The target is uS11, a protein of the small ribosomal subunit.

Target sequence: MAVAKKRKVKKNIPEGIVYIYSTFNNTIVTISDKQGNVVSWCSAGVLGFKGSRKSTPFAAQNALADAAKKAADCGMRKVEVKVKGPGPGREAALRALVSTGFEVSRIYDVTPVPHNGCKPPKRRRV

Starting minibinder, 65 residues: HMKERILKILDEQIQIYYDKESFVIDQIFKYQYDEKKNRELIKELKILVAISDELEEIYDEVEAQ

In silico complex, binder last:
């Protein structure tokens, strides 16, 4: 019997999607595989930033770096990026992302566009 | 006094690159459906951020003196 070697838990997910959702109060980074299964995530709130510091560019940078490290540990190398929301962490997260080792193939805004919207809902009358 | 002047110069350069990065980010979203242009802009952003990151590291090193 050969001596068993310790083995790190490791997934091999070479491609993924980075979602950056930025509000005025927080920045949330989620990284998934191409099938939509979440690989890692982080937010400014989870990192312990409180109140107005959750919305700071620094908090967004750290949320991105944390999520990216976890995804890179799973073997991720190539990503596309989907951004939603106008918060101040939007650009900071993108700057942090391009500083990672990921190959970034595409960045785009996924804000919903009202196209075939139904008639505006009537206000509820009481 | 020399330290203060060096920090001021670095801060001015960092801000210049930050402004360039913000402009490129706006262009990335403007051309988000042009795959070739979008990729070119992402490469440009990567270069600009590498420069501003290095400038920020130098700034921190000088400040810690």

The site on uS11 comprised a helix face, from R90 to S99, and an adjoining loop and strand, from V104 to D109, with V83 nearby. The binder met it with two helices and their connecting loop. Below, residues numbered 83 or higher belong to the target and the rest to the binder. All structures and outcomes were computed, and none was confirmed by experiment.

## Mutant 1: D26→S

D26, on the binder's first helix, lay near the like-charged target E91. With serine there, predicted affinity rose, and the mutant became the running best. S26 made no lasting contact, so the gain probably came from relieving repulsion.

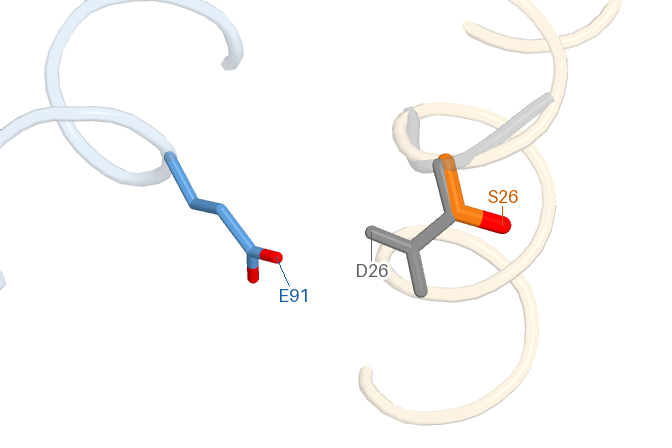
D26→S near target E91, with the old side chain gray, the new one orange and target residues blue. Here and below, any dashes link polar atoms that lie close in one sampled model; only those that persist from model to model count as bonds in the text.

## Mutant 2: F29→Y

F29, on the first helix, nestled among target V83, R90, L94, I107, Y108 and D109. The tyrosine mutant was a poorer predicted binder and was dropped. Y29 reached only R90 and D109, suggesting that the largely nonpolar pocket could not accommodate the added hydroxyl.

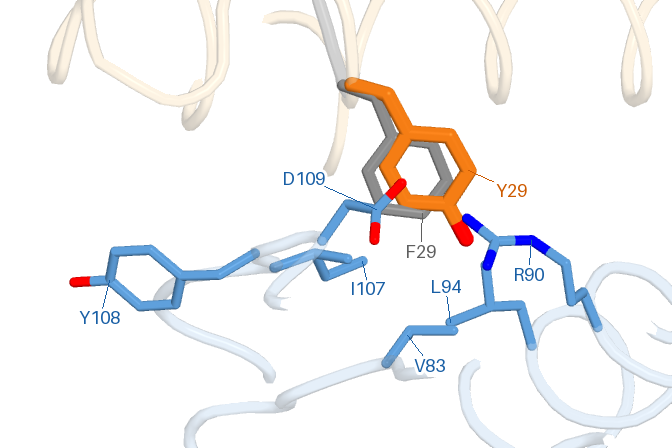
F29→Y among target V83, R90, L94 and I107 to D109.

## Mutant 3: E21→D/I25→N/I28→W/D53→H

On the first helix, E21 formed a salt bridge with target R95, I25 leaned on E91 and I28 on I107. On the second, D53 hydrogen-bonded to S99. Predicted affinity fell sharply, and the running best stood. The mutant could not be placed reliably. Disrupted isoleucine packing is a plausible cause, though the substitutions cannot be separated.

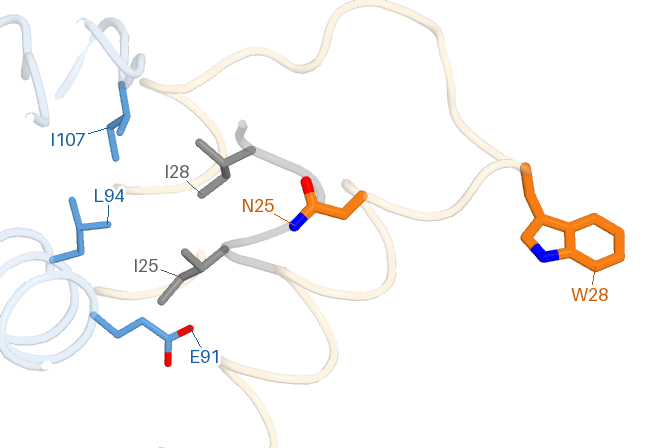
I28→W and I25→N laid onto the earlier pose, with target E91, L94 and I107.

## Mutant 4: I25→S

I25, which rested against target E91, was now changed alone. Serine was expected to reduce affinity greatly and was not kept. No dependable binding mode emerged. A small polar residue probably left unfilled the space that isoleucine had occupied against the target helix.

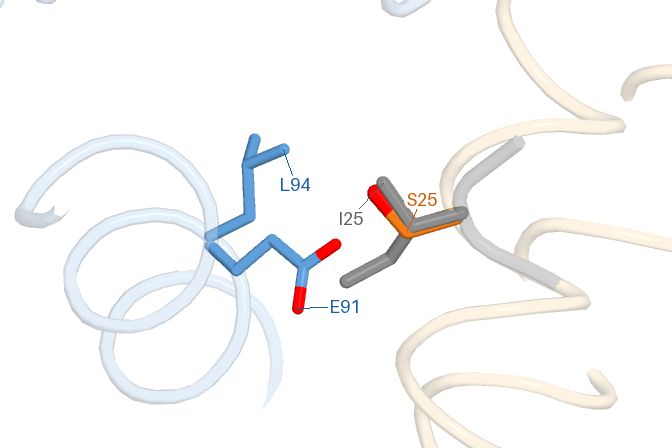
I25→S laid onto the earlier pose, beside target E91 and L94.

## Mutant 5: Q32→Y

In the binder's loop, Q32 lay against target Y108 and hydrogen-bonded to the backbone of D109. Tyrosine gave a far poorer predicted binder, so glutamine stayed. The mutant's placement was uncertain, perhaps because a rigid ring could not reproduce the amide's bond to the strand.

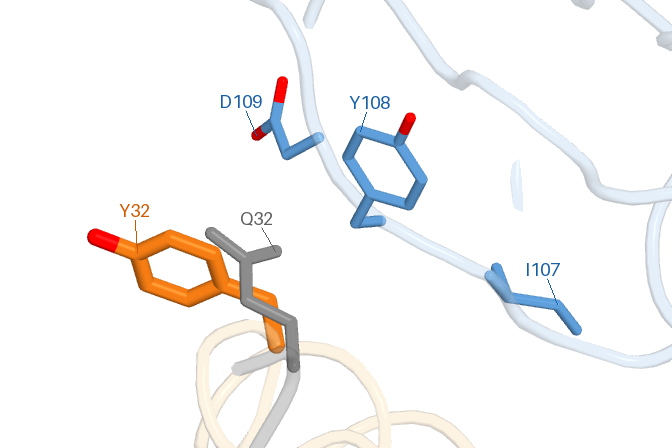
Q32→Y beside target I107, Y108 and D109.

## Mutant 6: K46→W

K46, on the second helix, contacted target V98. Predicted affinity fell steeply with tryptophan, which was discarded. No well-defined complex was obtained. The indole may have been too bulky for a space that suited a flexible lysine.

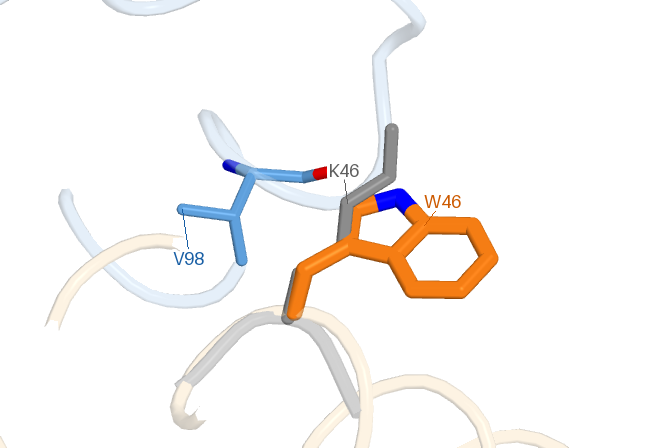
K46→W next to target V98.

## Mutant 7: N38→Q

From the second helix, N38 hydrogen-bonded to the backbone of target I107. The glutamine mutant was a better predicted binder and became the running best. Q38 kept that bond, added one to R106 and settled against I107. Its extra methylene apparently gave the amide a more useful reach.

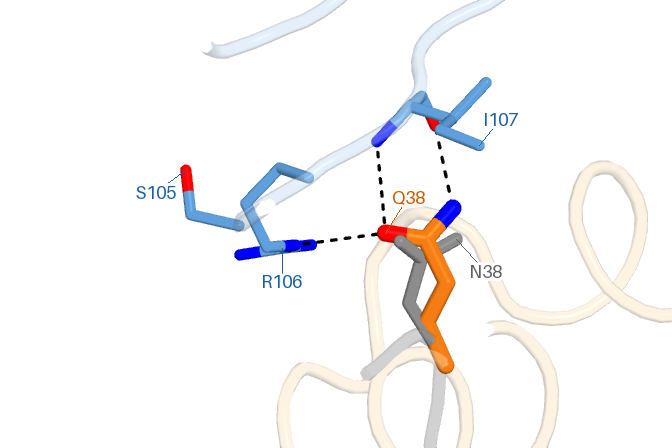
N38→Q alongside target S105, R106 and I107.

## Mutant 8: Q38→H

Histidine next replaced this glutamine, which bonded to target R106 and the I107 backbone. The fall in predicted affinity was large, and Q38 was retained. H38 touched both residues and kept the backbone bond, but lost the hydrogen bond to R106. Binder E35 also left R106, while Y18 gained contact with R95 and K46 with V98. The ring probably could not position its polar atoms as the amides did.

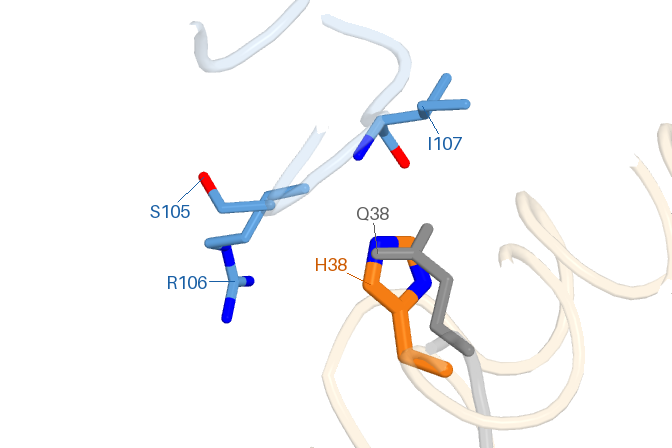
Q38→H alongside target S105, R106 and I107.

## Mutant 9: K43→E

K43, on the second helix, had no persistent contact with the target. Reversing its charge left predicted affinity about the same, and the running best was unchanged. E43 made no stable contact either, which likely explains the indifference.

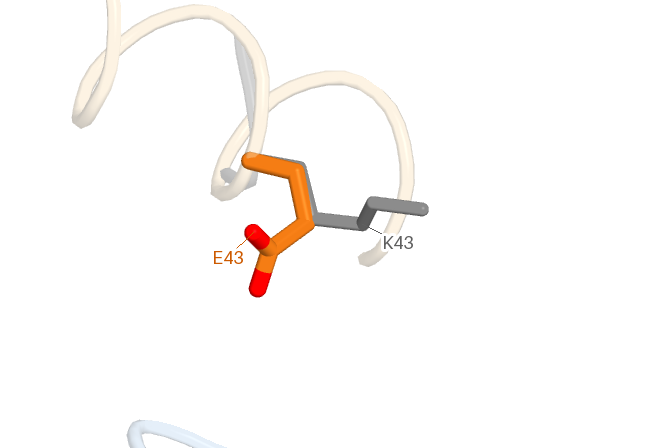
K43→E, with no target residue close enough to draw.

## Mutant 10: I28→L

I28, on the first helix, sat against target I107. Its isomer leucine made a much poorer predicted binder and was rejected. L28 only grazed I107, Q38 lost its packing there, and both Q32 and Q38 lost hydrogen bonds to R106. Y18 gained contact with R95 and K46 with V98. Isoleucine's branching may have helped seat the binder along the strand.

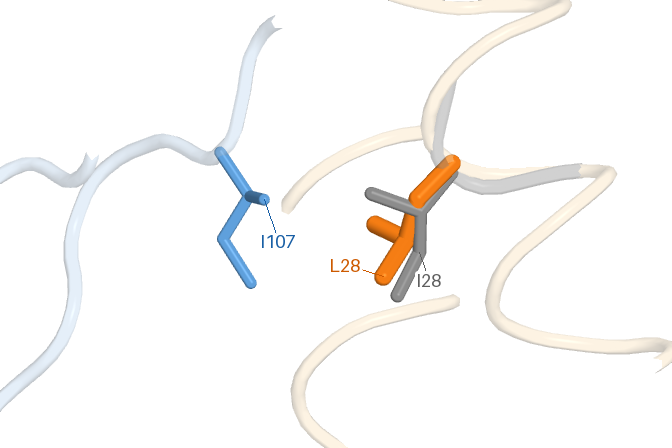
I28→L next to target I107.

## Mutant 11: E21→S

E21 lay along target R95 and formed a salt bridge with it. With serine, predicted affinity was essentially unchanged, and E21 stayed. S21 scarcely reached R95, and the hydrogen bonds from S22 and the Y18 backbone to that arginine disappeared, while K46 picked up V98. These polar links seem to have contributed little net benefit, perhaps because water competes for them.

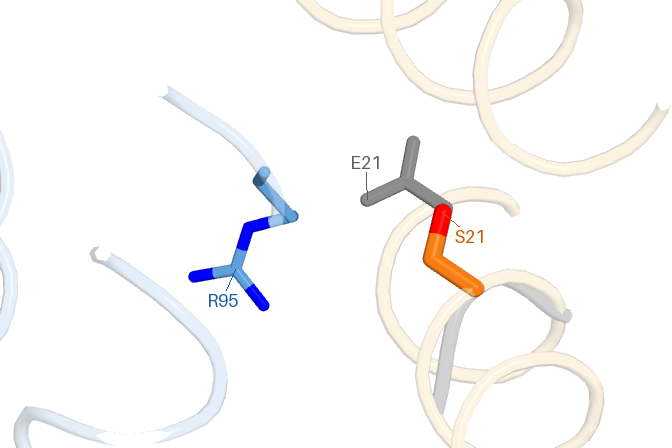
E21→S next to target R95.

## Mutant 12: V49→E

V49, on the second helix, fitted against target R95 and V98. Glutamate was expected to reduce affinity severely and was not carried forward. The mutant had no reliable docking position. Burying a carboxylate beside V98 probably cost more than pairing with R95 could repay.

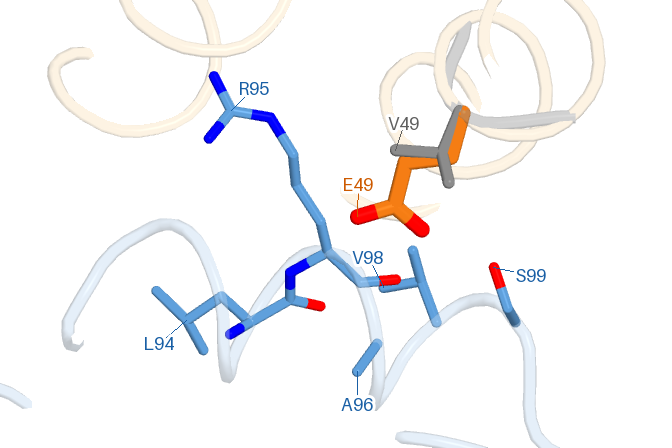
V49→E laid onto the earlier pose, with target L94, R95, A96, V98 and S99.

## Mutant 13: V24→A/R39→K/L45→F/D53→N

V24, on the first helix, and R39, on the second, had no consistent target partners. Further along, L45 touched target V98 and D53 hydrogen-bonded to S99. Predicted affinity rose, and all four substitutions entered the running best.

F45 spread across L94, R95 and V98, K39 met R106, N53 kept the S99 bond, and A24 remained without a partner. Y18 also gained contact with R95 and K46 with V98. Broader coverage of the target helix by the aromatic ring is an attractive explanation, but no substitution was tested alone.

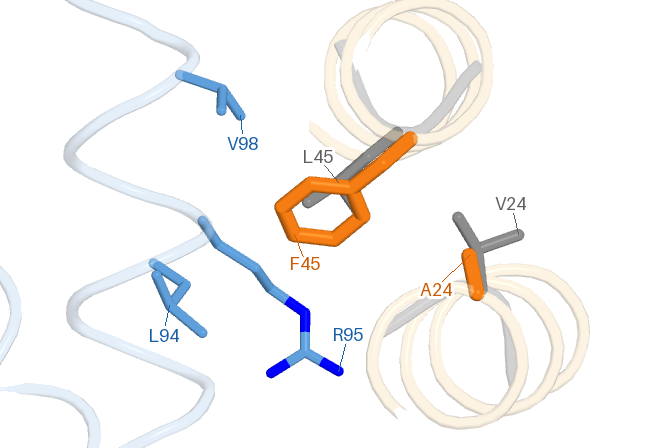
L45→F and V24→A, with target L94, R95 and V98.

## Mutant 14: I28→Q/F45→H/K46→D/V49→L

I28 contacted target I107, while F45, K46 and V49 clustered around V98, with F45 also covering L94 and R95, and V49 touching R95. The mutant was a far poorer predicted binder and was set aside. Its position was unresolved. Polar groups on these nonpolar surfaces were a likely liability, though no single substitution can be blamed.

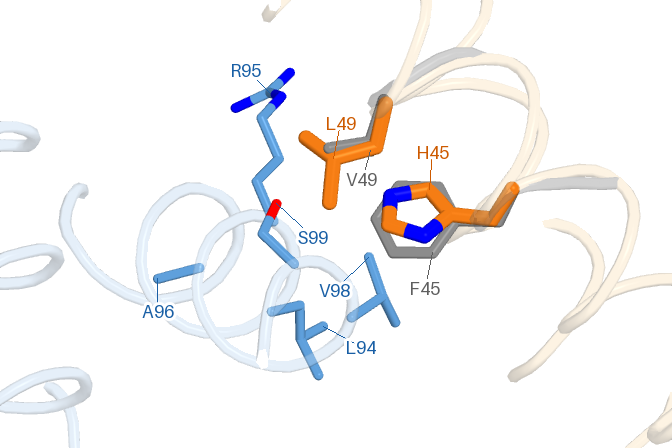
F45→H and V49→L laid onto the earlier pose, with target L94, R95, A96, V98 and S99.

## Mutant 15: Y18→Q

Y18, on the first helix, lay against target R95 and bonded to it through its own backbone. Glutamine made little difference to predicted affinity and was not adopted. Q18 lost the packing but preserved the backbone bond, suggesting that the ring was dispensable.

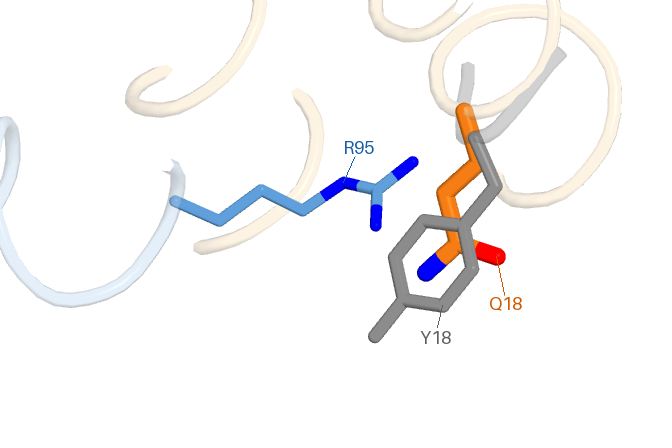
Y18→Q next to target R95.

## Mutant 16: S22→R

S22, on the first helix, hydrogen-bonded to target E91. Predicted affinity fell with arginine, so serine remained. R22 lay against E91 and formed a salt bridge, but the bond from the Y18 backbone to R95 was lost. The long cation may have crowded or repelled R95.

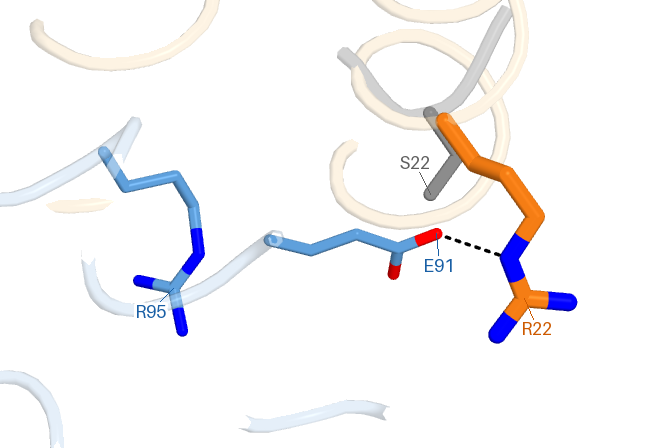
S22→R near target E91 and R95.

## Mutant 17: Y18→D/F29→W/Q32→K/Y33→W

Y18 engaged target R95, and F29 filled the pocket between helix and strand. In the binder's loop, Q32 contacted R106, Y108 and D109, and Y33 brushed R106. Together the substitutions were expected to reduce affinity drastically, and none was kept. No trustworthy complex resulted. Overfilling the pocket and losing the loop's amide are possible causes that this mutant cannot distinguish.

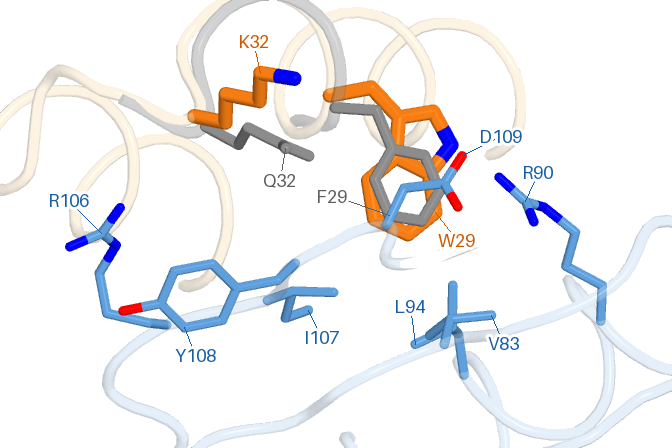
F29→W and Q32→K, with target V83, R90, L94 and R106 to D109.

## The final design

Mutant 13 was the best overall and a far better predicted binder than the start, with a confidently modelled interface. It carried V24→A/D26→S/N38→Q/R39→K/L45→F/D53→N.

Final sequence: HMKERILKILDEQIQIYYDKESFAISQIFKYQYDEKKQKELIKEFKILVAISNELEEIYDEVEAQ

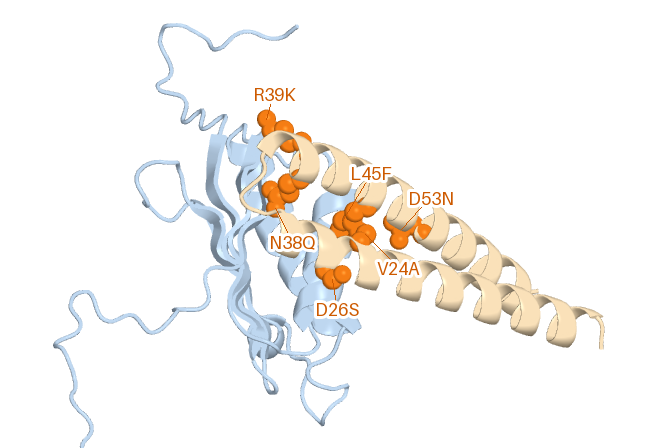
The final complex, with the target pale blue, the binder pale orange and side chains that differ from the start as orange spheres.

The predictions favored closely fitted nonpolar side chains on the binder: phenylalanine at 29 in the pocket, isoleucine at 25 against target E91 and L94, isoleucine at 28 against I107, and valine at 49 against R95 and V98. Phenylalanine at 45 extended this surface, although it was tested only in combination. Along the target strand they favored glutamines at 32 and 38, whose amides reached its backbone. Near target E91, serine was preferred to aspartate at 26 and to arginine at 22. Positions 18, 21 and 43 tolerated the single substitutions tried.

The predictions argued against polar or charged replacements at 25 and 49, and against rings at 32, 38 and 46. Even conservative changes, such as tyrosine at 29 or leucine at 28, reduced predicted affinity, so shape appeared to matter here along with chemical class.